# Editing an antibody against an ABM domain-containing protein

The target is a bacterial ABM domain-containing protein: MILVLGTVRLAPDNLERARAAMDAVISASRAEDGCIAYSYAQDVLDPTIVHVVEKWRDRETLDAHFRTPHLQEWRATWDDIGITDRKLTIFDIDEGSPI

The starting antibody Fv, with VH and VL each numbered sequentially, is: VH: QVQLVQSGAEVKKPGSSVKVSCKASGGTSKAKITGWVRQAPGQGLEWVGSVFHADGQANYARKFQGRVTITADKSSNIAYMELTSLRFEDTAVYYCARETLFDPKSNPKYYSYAMAVWGQGTTVTVSS VL: QSALTQPPSASGSPGQSVTISCTGTYNLIGRHNTISWYQQHAGKVPKLMIFEVSDRPSGVPDRFSGSKSGNTASLTVSGLQAEDEADYYCSSYEFAFEKSVFGGGTKLTVL

The predicted pose of the binder on its target:
């Protein structure tokens, strides 16, 4: 399995303007083959930070995700809504154990 | 009909810096990526790095990490590549090239990437 | 030295077919299809000939074809013409890292 973790910066005043675009990319991404988890979350202590958490079945499904029109349409909105400073990392992980 | 026009040739001393510009005219692509590729005399093409215009995210080849800065000015449609601590081996023609994200015939469900449009090149000569 | 390996030269007579190989890793070639080929005549800027392994941009003759098998991409030039004499580069782009790499290049000579 593949885990994607990281952050982007978004001014808190712009979060509501971004909500419809975030819903569109998150909903389309969750419907992709191999998407196990896909979420954006605002940091409670620094509201300019949005955490990105994704899980994918394998590298091939993650690669296909990066090529989708809905992801590129989402990225095309970033200038307008003020998303900057994207820092994401890809990890190879096992399934893990629930606690 | 995107056209890329680069700044003129430069002669630099070792240890100095160079900043090359790349201005785009025409075209309507929203997902703009400007790549930078160099070619030393008699050598092949070498990717230096790129910038995604929407968020200013830049990525660099490992050998240039720490010496190169690639930026885009959204208001002027100009991209820049700055290379510092110049060495004799940095003597090359530096090309800018523009994306395009486009639908391939072989897999129309997904975008592809290629450097479809190239600037004329900027010769940078490092000599003492 | 490039992470994509091409033969330094290739040659053929007019009307023949020539295939240029581009060998990399699973991550650079085998796993994905964002692989392209560029033609460069002496003193000229590079020109995109093939993208997405096998697709041709508008205006590129159909005697240029691309394929991939395992970790090797190939450019085939059929019906070889004198104007095909140029340097040819493969390239791989990884969307996740937004990074490209070029092969070392192949000088194609038309005999």
């Amino acid at each position: 399995m593949i885990l994607v973790l990281g952050t982007v910066r978004l001014a808190p005043d712009n979060l509501e303007r971004a909500r419809a675009a975030m819903d569109a990319v998150i909903s389309a991404s969750r419907a992709e083959d191999g998407c196990i988890a896909y979420s954006y979350a605002q940091d409670v202590l620094d509201p300019t930070i949005v955490h990105v958490v994704e899980k994918w079945r394998d590298r091939e499904t993650l690669d296909a995700h990066f090529r989708t029109p809905h992801l590129q349409e989402w990225r095309a909105t970033w200038d307008d809504i003020g998303i900057t400073d994207r820092k994401l990392t890809i990890f190879d992980i096992d399934e893990g154990s629930p606690i | 009909q995107v056209q890329l026009v680069q700044s003129g040739a430069e002669v630099k001393k070792p240890g100095s810096s160079v900043k090359v510009s790349c201005k785009a005219s025409g075209g309507t692509s929203k997902a703009k990526i400007t790549g930078w590729v160099r070619q030393a005399p008699g050598q092949g093409l070498e990717w230096v790095g790129s910038v995604f215009h929407a968020d200013g995210q830049a990525n660099y080849a490992r050998k240039f990490q720490g010496r190169v800065t690639i930026t885009a000015d959204k208001s002027s449609n100009i991209a820049y590549m700055e290379l510092t601590s110049l060495r004799f081996e940095d003597t090359a023609v530096y090309y800018c090239a523009r994306e395009t994200l486009f639908d391939p015939k072989s897999n129309p469900k997904y975008y592809s990437y290629a450097m479809a449009v190239w600037g004329q090149g900027t010769t940078v000569t490092v000599s003492s | 030295q490039s992470a994509l390996t091409q033969p330094p030269s290739a040659s053929g007579s007019p009307g023949q077919s020539v295939t240029i190989s581009c060998t990399g890793t699973y991550n650079l070639i085998g796993r994905h299809n964002t692989i392209s080929w560029y033609q460069q005549h002496a003193g000229k800027v590079p020109k995109l000939m093939i993208f997405e392994v096998s697709d041709r941009p508008s205006g590129v003759p159909d005697r240029f074809s691309g394929s991939k098998s395992g970790n090797t991409a190939s450019l085939t030039v059929s019906g070889l013409q004198a104007e095909d004499e140029a340097d040819y580069y493969c390239s791989s782009y990884e969307f996740a890292f937004e990074k490209s790499v070029f092969g070392g290049g192949t000088k194609l000579t038309v005999l």

None of these binders has been made or tested, and all structures and binding effects are predictions.

## CDR-H2 and the surrounding loops

Rank VH Asp55Ala + VL Glu98Arg against the starting parent sequence, where Asp55 rests on target Trp78 and Glu98 forms a salt bridge with target Arg75: which is predicted to bind more strongly? The parent comes out far ahead in the prediction. The mutant has no reliable pose, though placing one arginine opposite another plausibly causes repulsion.

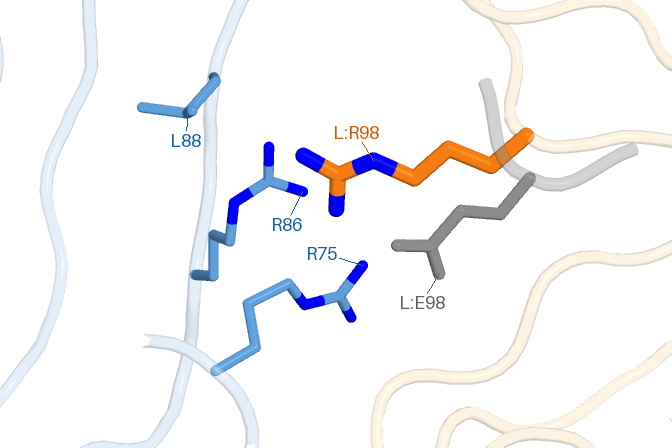
VL Glu98Arg is overlaid on the parent's pose near target Arg75, Arg86 and Leu88, with the old side chain gray, the new one orange and the target blue. These views use one predicted model apiece and draw its polar contacts as dashes; the discussion ignores those that don't recur across predictions.

Is predicted binding weaker or stronger with VH Ala31Val + Phe52Leu + Lys109Gly? Ala31 has no stable contact, Phe52 lies against target Arg75, and Lys109 grazes target Pro69. It is computed to be much weaker. With no dependable pose, contacts cannot tell us why.

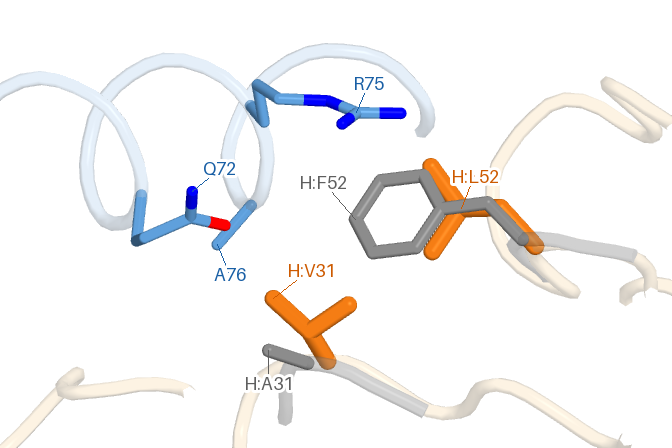
VH Phe52Leu and Ala31Val are overlaid on the parent's pose near target Gln72, Arg75 and Ala76.

Does VH Asp55Glu + VL Tyr26Glu + Thr34Leu favour modelled binding or disfavour it? Asp55 touches target Trp78, Tyr26 hydrogen-bonds to target Glu60, and Thr34 meets target Arg67. The mutant is strongly disfavoured in the prediction and finds no settled pose. Putting an acid beside Glu60 may contribute.

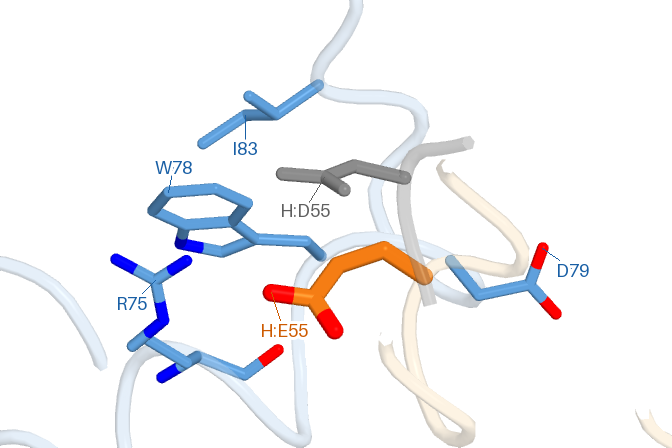
VH Asp55Glu is shown with target Arg75, Trp78, Asp79 and Ile83.

Which is expected to bind more strongly, the parent sequence or VH Ala31Val + Phe52Leu, again replacing the free alanine and the ring against target Arg75? The mutant is predicted to be far stronger and becomes the parent sequence. Val31 reaches target Gln72, and Leu52 settles against target Trp78. VH Asp55 also gains a salt bridge to target Arg86, which VH Gln57 now touches. The pair probably improves the fit, though their shares are unknown. Since adding VH Lys109Gly is all that distinguishes the earlier triple mutant, that edit appears responsible for its loss.

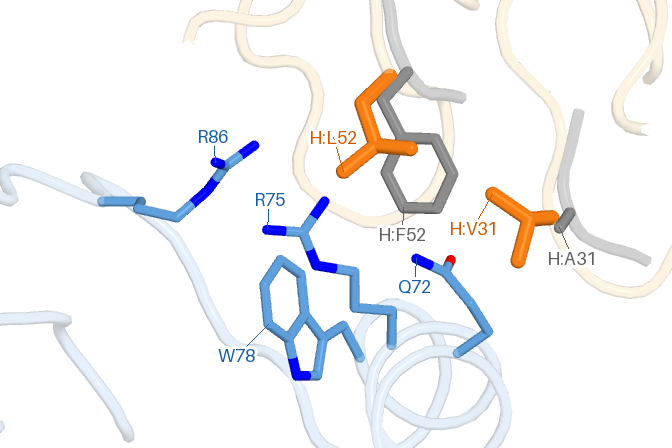
VH Phe52Leu and Ala31Val are shown with target Gln72, Arg75, Trp78 and Arg86.

## CDR-H3 and its light-chain neighbours

Is the binder predicted to be weaker or stronger with VH Lys109Gly + Tyr113Leu + VL His32Tyr? Lys109 brushes target Pro69, Tyr113 has no lasting contact, and His32 skims target Asp63. It is expected to be much weaker, and its pose is uncertain. Glycine at 109 may make CDR-H3 too flexible.

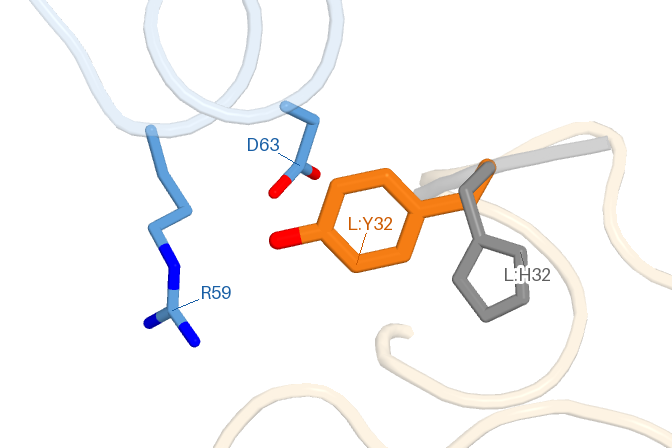
VL His32Tyr is overlaid on the parent's pose near target Arg59 and Asp63.

Does VH Ser29Glu + Lys109Gly + VL His32Tyr help or hinder computed binding? Ser29 has no steady partner, while the other two make those same glancing contacts with target Pro69 and Asp63. Predicted binding falls sharply, again without a trustworthy pose. Lys109Gly remains a suspect, and any separate cost of His32Tyr is hidden.

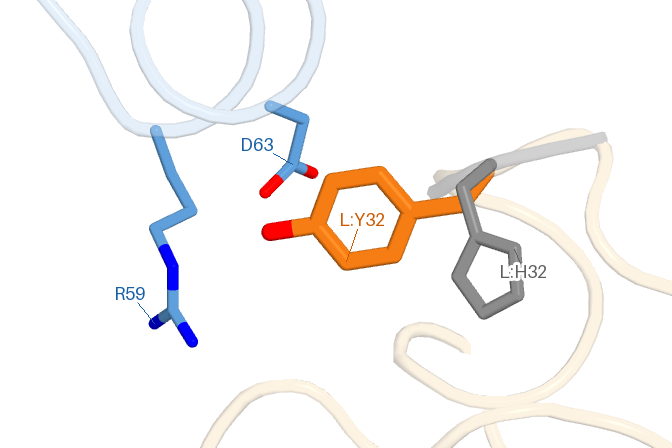
VL His32Tyr is superimposed on the parent's pose beside target Arg59 and Asp63.

How does VH Tyr110Asn + Tyr111Trp + VL Phe95Val rank against the parent sequence? Tyr110 covers target Ala64, Arg67 and Thr68. Tyr111 makes two hydrogen bonds with target Arg67 and touches Thr68, Pro69 and Gln72, while Phe95 lies against target Phe66 and Arg67. The parent is predicted to bind more strongly. Asn110 only grazes the surface, Trp111 keeps just the backbone-to-backbone bond and Gln72, and Val95 keeps only Phe66. VH Tyr113 gains hydrogen bonds to target Gln72 and the Phe66 backbone, apparently too little to offset the reduced packing around Arg67.

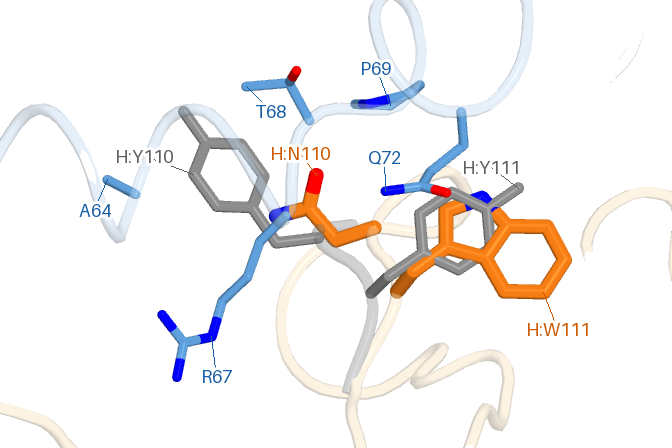
VH Tyr111Trp and Tyr110Asn are shown with target Ala64, Arg67, Thr68, Pro69 and Gln72.

## Around target Trp78 and Arg86

Is modelled binding weaker or stronger with VH Asp55Gln + VL Ala96Leu? Asp55 touches target Trp78 and pairs with Arg86, and Ala96 sits against target Phe66. It is computed to be much weaker. Gln55 keeps Trp78 and hydrogen-bonds to target Arg75, while Leu96 adds target Arg59 and Leu62. However, the salt bridge goes, VH Leu52 and Ala54 leave Trp78, VH Gln57 leaves Arg86, and VL Glu94 approaches the like-charged target Asp63. The added contacts seem to come at the expense of CDR-H2's fit.

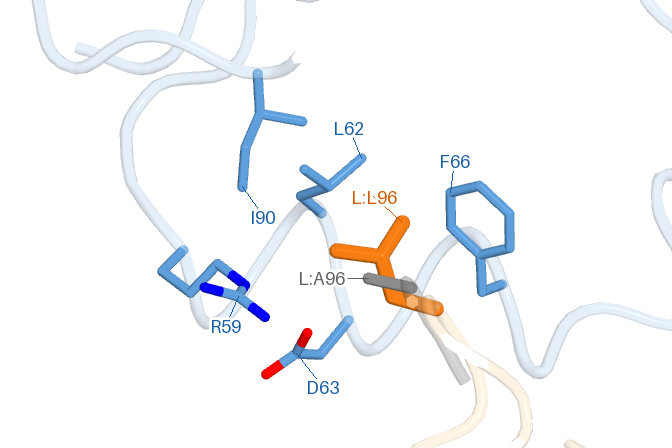
VL Ala96Leu is shown with target Arg59, Leu62, Asp63, Phe66 and Ile90.

Is VH Asp55Trp + VL Tyr26Phe expected to favour binding or disfavour it, given Asp55's contacts with target Trp78 and Arg86 and Tyr26's hydrogen bond to target Glu60? It heavily disfavours predicted binding. Trp55 lies against both former partners and hydrogen-bonds to the target Ile83 backbone, but cannot form a salt bridge. Phe26, lacking a hydroxyl, only brushes Glu60. The pose moves, separating VH Ala54 from Trp78 and VL Arg31 from Glu60 and its salt-bridge partner, target Asp63. Losing polar anchors on both chains probably outweighs the gains.

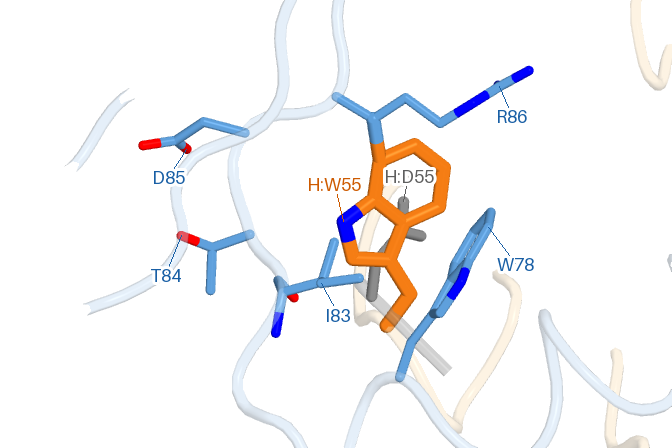
VH Asp55Trp is shown with target Trp78, Ile83, Thr84, Asp85 and Arg86.

## The heavy-chain loops

Which is computed to bind more strongly, the parent sequence or VH Lys30Ser + Ser112Gly, replacing residues that just graze target Ala76 and Arg67, respectively? The parent is far ahead in the prediction, and the mutant has no credible pose. Such faint contacts do not explain the loss, though another glycine in CDR-H3 might loosen the loop.

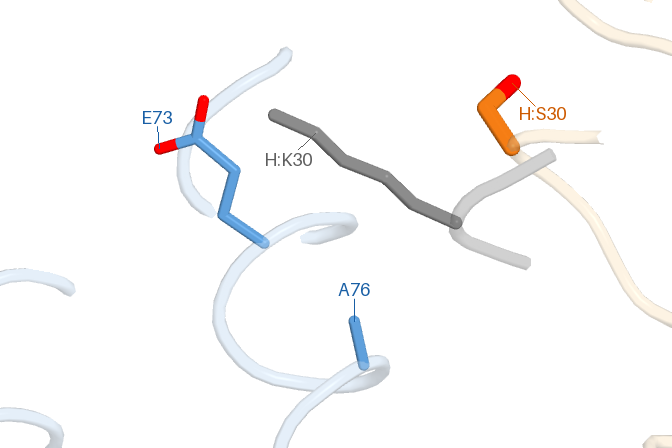
VH Lys30Ser is overlaid on the parent's pose near target Glu73 and Ala76.

Is the binder expected to be weaker or stronger with VH Ala54Ser + Tyr110Trp + Tyr111Gly? Ala54 touches target Trp78 and shares a backbone hydrogen bond with Asp79. The tyrosines cover target Ala64, Arg67, Thr68, Pro69 and Gln72, with Tyr111 hydrogen-bonded to Arg67. Binding is predicted to be much weaker, with no clear pose. Removing the ring at 111 plausibly costs both packing and loop shape.

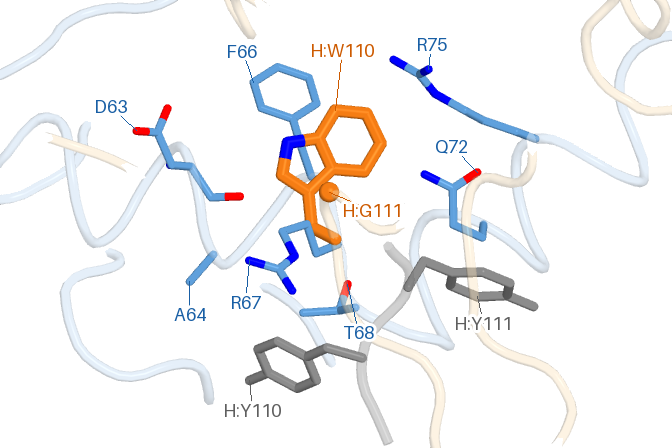
VH Tyr110Trp and Tyr111Gly are overlaid on the parent's pose near target residues including Ala64, Arg67, Thr68 and Gln72.

Does VH Ser29Glu + Lys105Pro + Tyr113Leu, at three positions without stable target contacts, favour modelled binding or disfavour it? It favours predicted binding, and these edits join the parent sequence. None of the new residues makes a stable contact either. VH Val31 gains target Ala76, while VH Ala54 loses Trp78, which hardly explains the result. Proline might stiffen CDR-H3, but no mutant isolates it. Ser29Glu and Tyr113Leu, previously paired with Lys109Gly and VL His32Tyr, are evidently tolerated here.

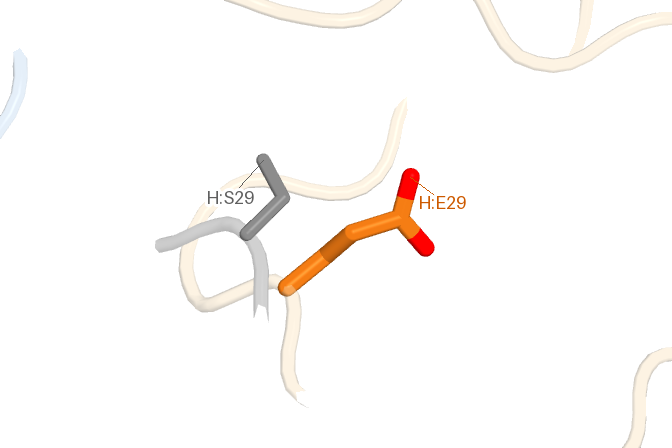
VH Ser29Glu is shown with no target residue near enough to draw.

## Around target Arg67, Arg75 and Asp79

Rank VH Tyr111Lys + VL Glu52Gly + Ala96Gly against the parent sequence. Tyr111 bonds to target Arg67 and touches Pro69 and Gln72, Glu52 forms a salt bridge with Arg67, and Ala96 meets target Phe66. Which is modelled as stronger? The parent is predicted to lead by a wide margin. Lys111 keeps the backbone-to-backbone bond and lies along all three former partners, but Gly52 loses Arg67 and Gly96 scarcely reaches Phe66. VH Ala54's bond and VH Lys74's packing with target Asp79 also go, as does VH Gln57's contact with target Arg86. Removing an acid and adding a positive charge beside Arg67 probably hurts.

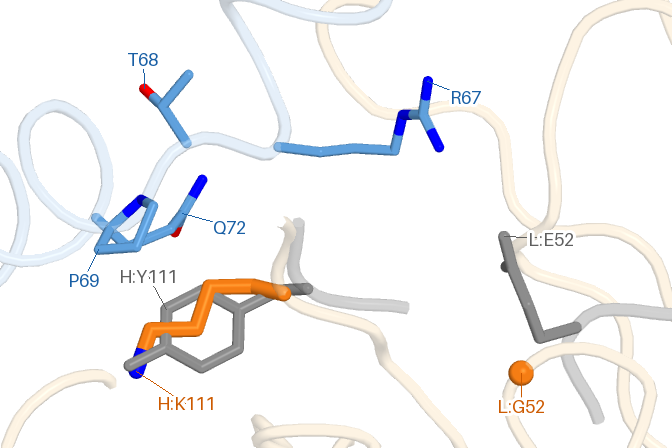
VH Tyr111Lys and VL Glu52Gly are shown with target Arg67, Thr68, Pro69 and Gln72.

Is predicted binding weaker or stronger with VH Ile33Tyr + Ala54Gly + VL Glu94Ser? Ala54 bonds to the target Asp79 backbone, and the other two have no steady contact in this parent. It is modelled as much weaker. Tyr33 hydrogen-bonds to target Arg75, which VH Val31 also reaches, VH Gln57 bonds to target Arg86, and Ser94 skims target Asp63. Yet Gly54 only grazes Asp79, and VH Lys74 loses its salt bridge there. That anchor may matter more than the new bonds.

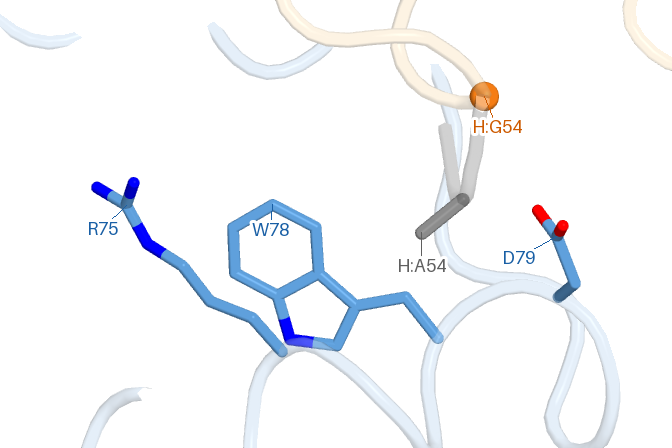
VH Ala54Gly is shown with target Arg75, Trp78 and Asp79.

Does VH Leu52Gly + VL Phe97Leu + Glu98Leu help or hinder computed binding? Leu52 rests on target Trp78, Phe97 on target Arg59 and Ile90, and Glu98 forms salt bridges with target Arg75 and Arg86. It is predicted to hinder binding greatly. No replacement holds a stable contact, and the binder shifts, with VH Val31, Ala54 and Gln57 losing target Ala76, Asp79 and Arg86, respectively. Removing hydrophobic bulk and charge pairing together probably unseats it.

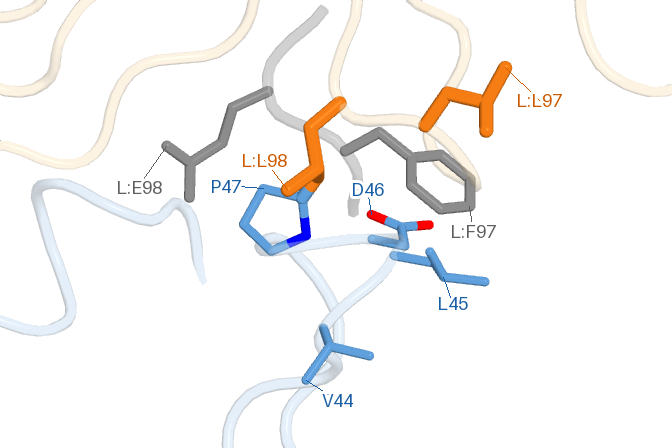
VL Glu98Leu and Phe97Leu are shown near target Val44, Leu45, Asp46 and Pro47, with the parent overlaid on the mutant's pose.

## The interface as a whole

The best design carries VH Ser29Glu + Ala31Val + Phe52Leu + Lys105Pro + Tyr113Leu. It has a confidently modelled interface and is predicted to bind far more strongly than the start.

Its sequence is: VH: QVQLVQSGAEVKKPGSSVKVSCKASGGTEKVKITGWVRQAPGQGLEWVGSVLHADGQANYARKFQGRVTITADKSSNIAYMELTSLRFEDTAVYYCARETLFDPPSNPKYYSLAMAVWGQGTTVTVSS VL: QSALTQPPSASGSPGQSVTISCTGTYNLIGRHNTISWYQQHAGKVPKLMIFEVSDRPSGVPDRFSGSKSGNTASLTVSGLQAEDEADYYCSSYEFAFEKSVFGGGTKLTVL

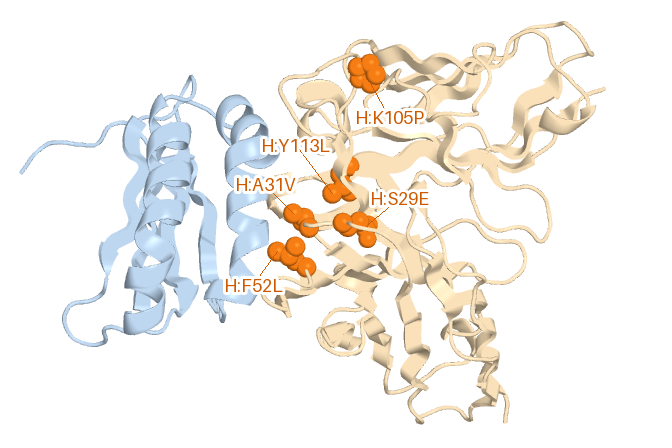
The final complex has the target in pale blue, the binder in pale orange and the changed side chains as orange spheres.

The predictions favour aromatic cover around target Arg67 from VH Tyr110, VH Tyr111 and VL Phe95, with VL Phe97 against target Arg59 and Ile90. They favour aliphatic side chains at VH 31 and 52, meeting target Gln72, Ala76 and Trp78, and a small alanine at VL 96 against target Phe66.

The favoured designs also match the target's charges: VL Glu52 faces Arg67, VL Glu98 faces Arg75 and Arg86, VH Asp55 faces Arg86, VL Arg31 faces Asp63, and framework VH Lys74 faces Asp79. Hydrogen bonds from VL Tyr26 to target Glu60 and from the VH Ala54 backbone to target Asp79 complete the site.

Most of these preferences rest on combined edits, so individual contributions remain uncertain. The predictions argue against removing the paired acids, placing positive charges beside the target's arginines, trading anchors for extra contacts, and introducing glycine into the loops, most clearly at VH 109.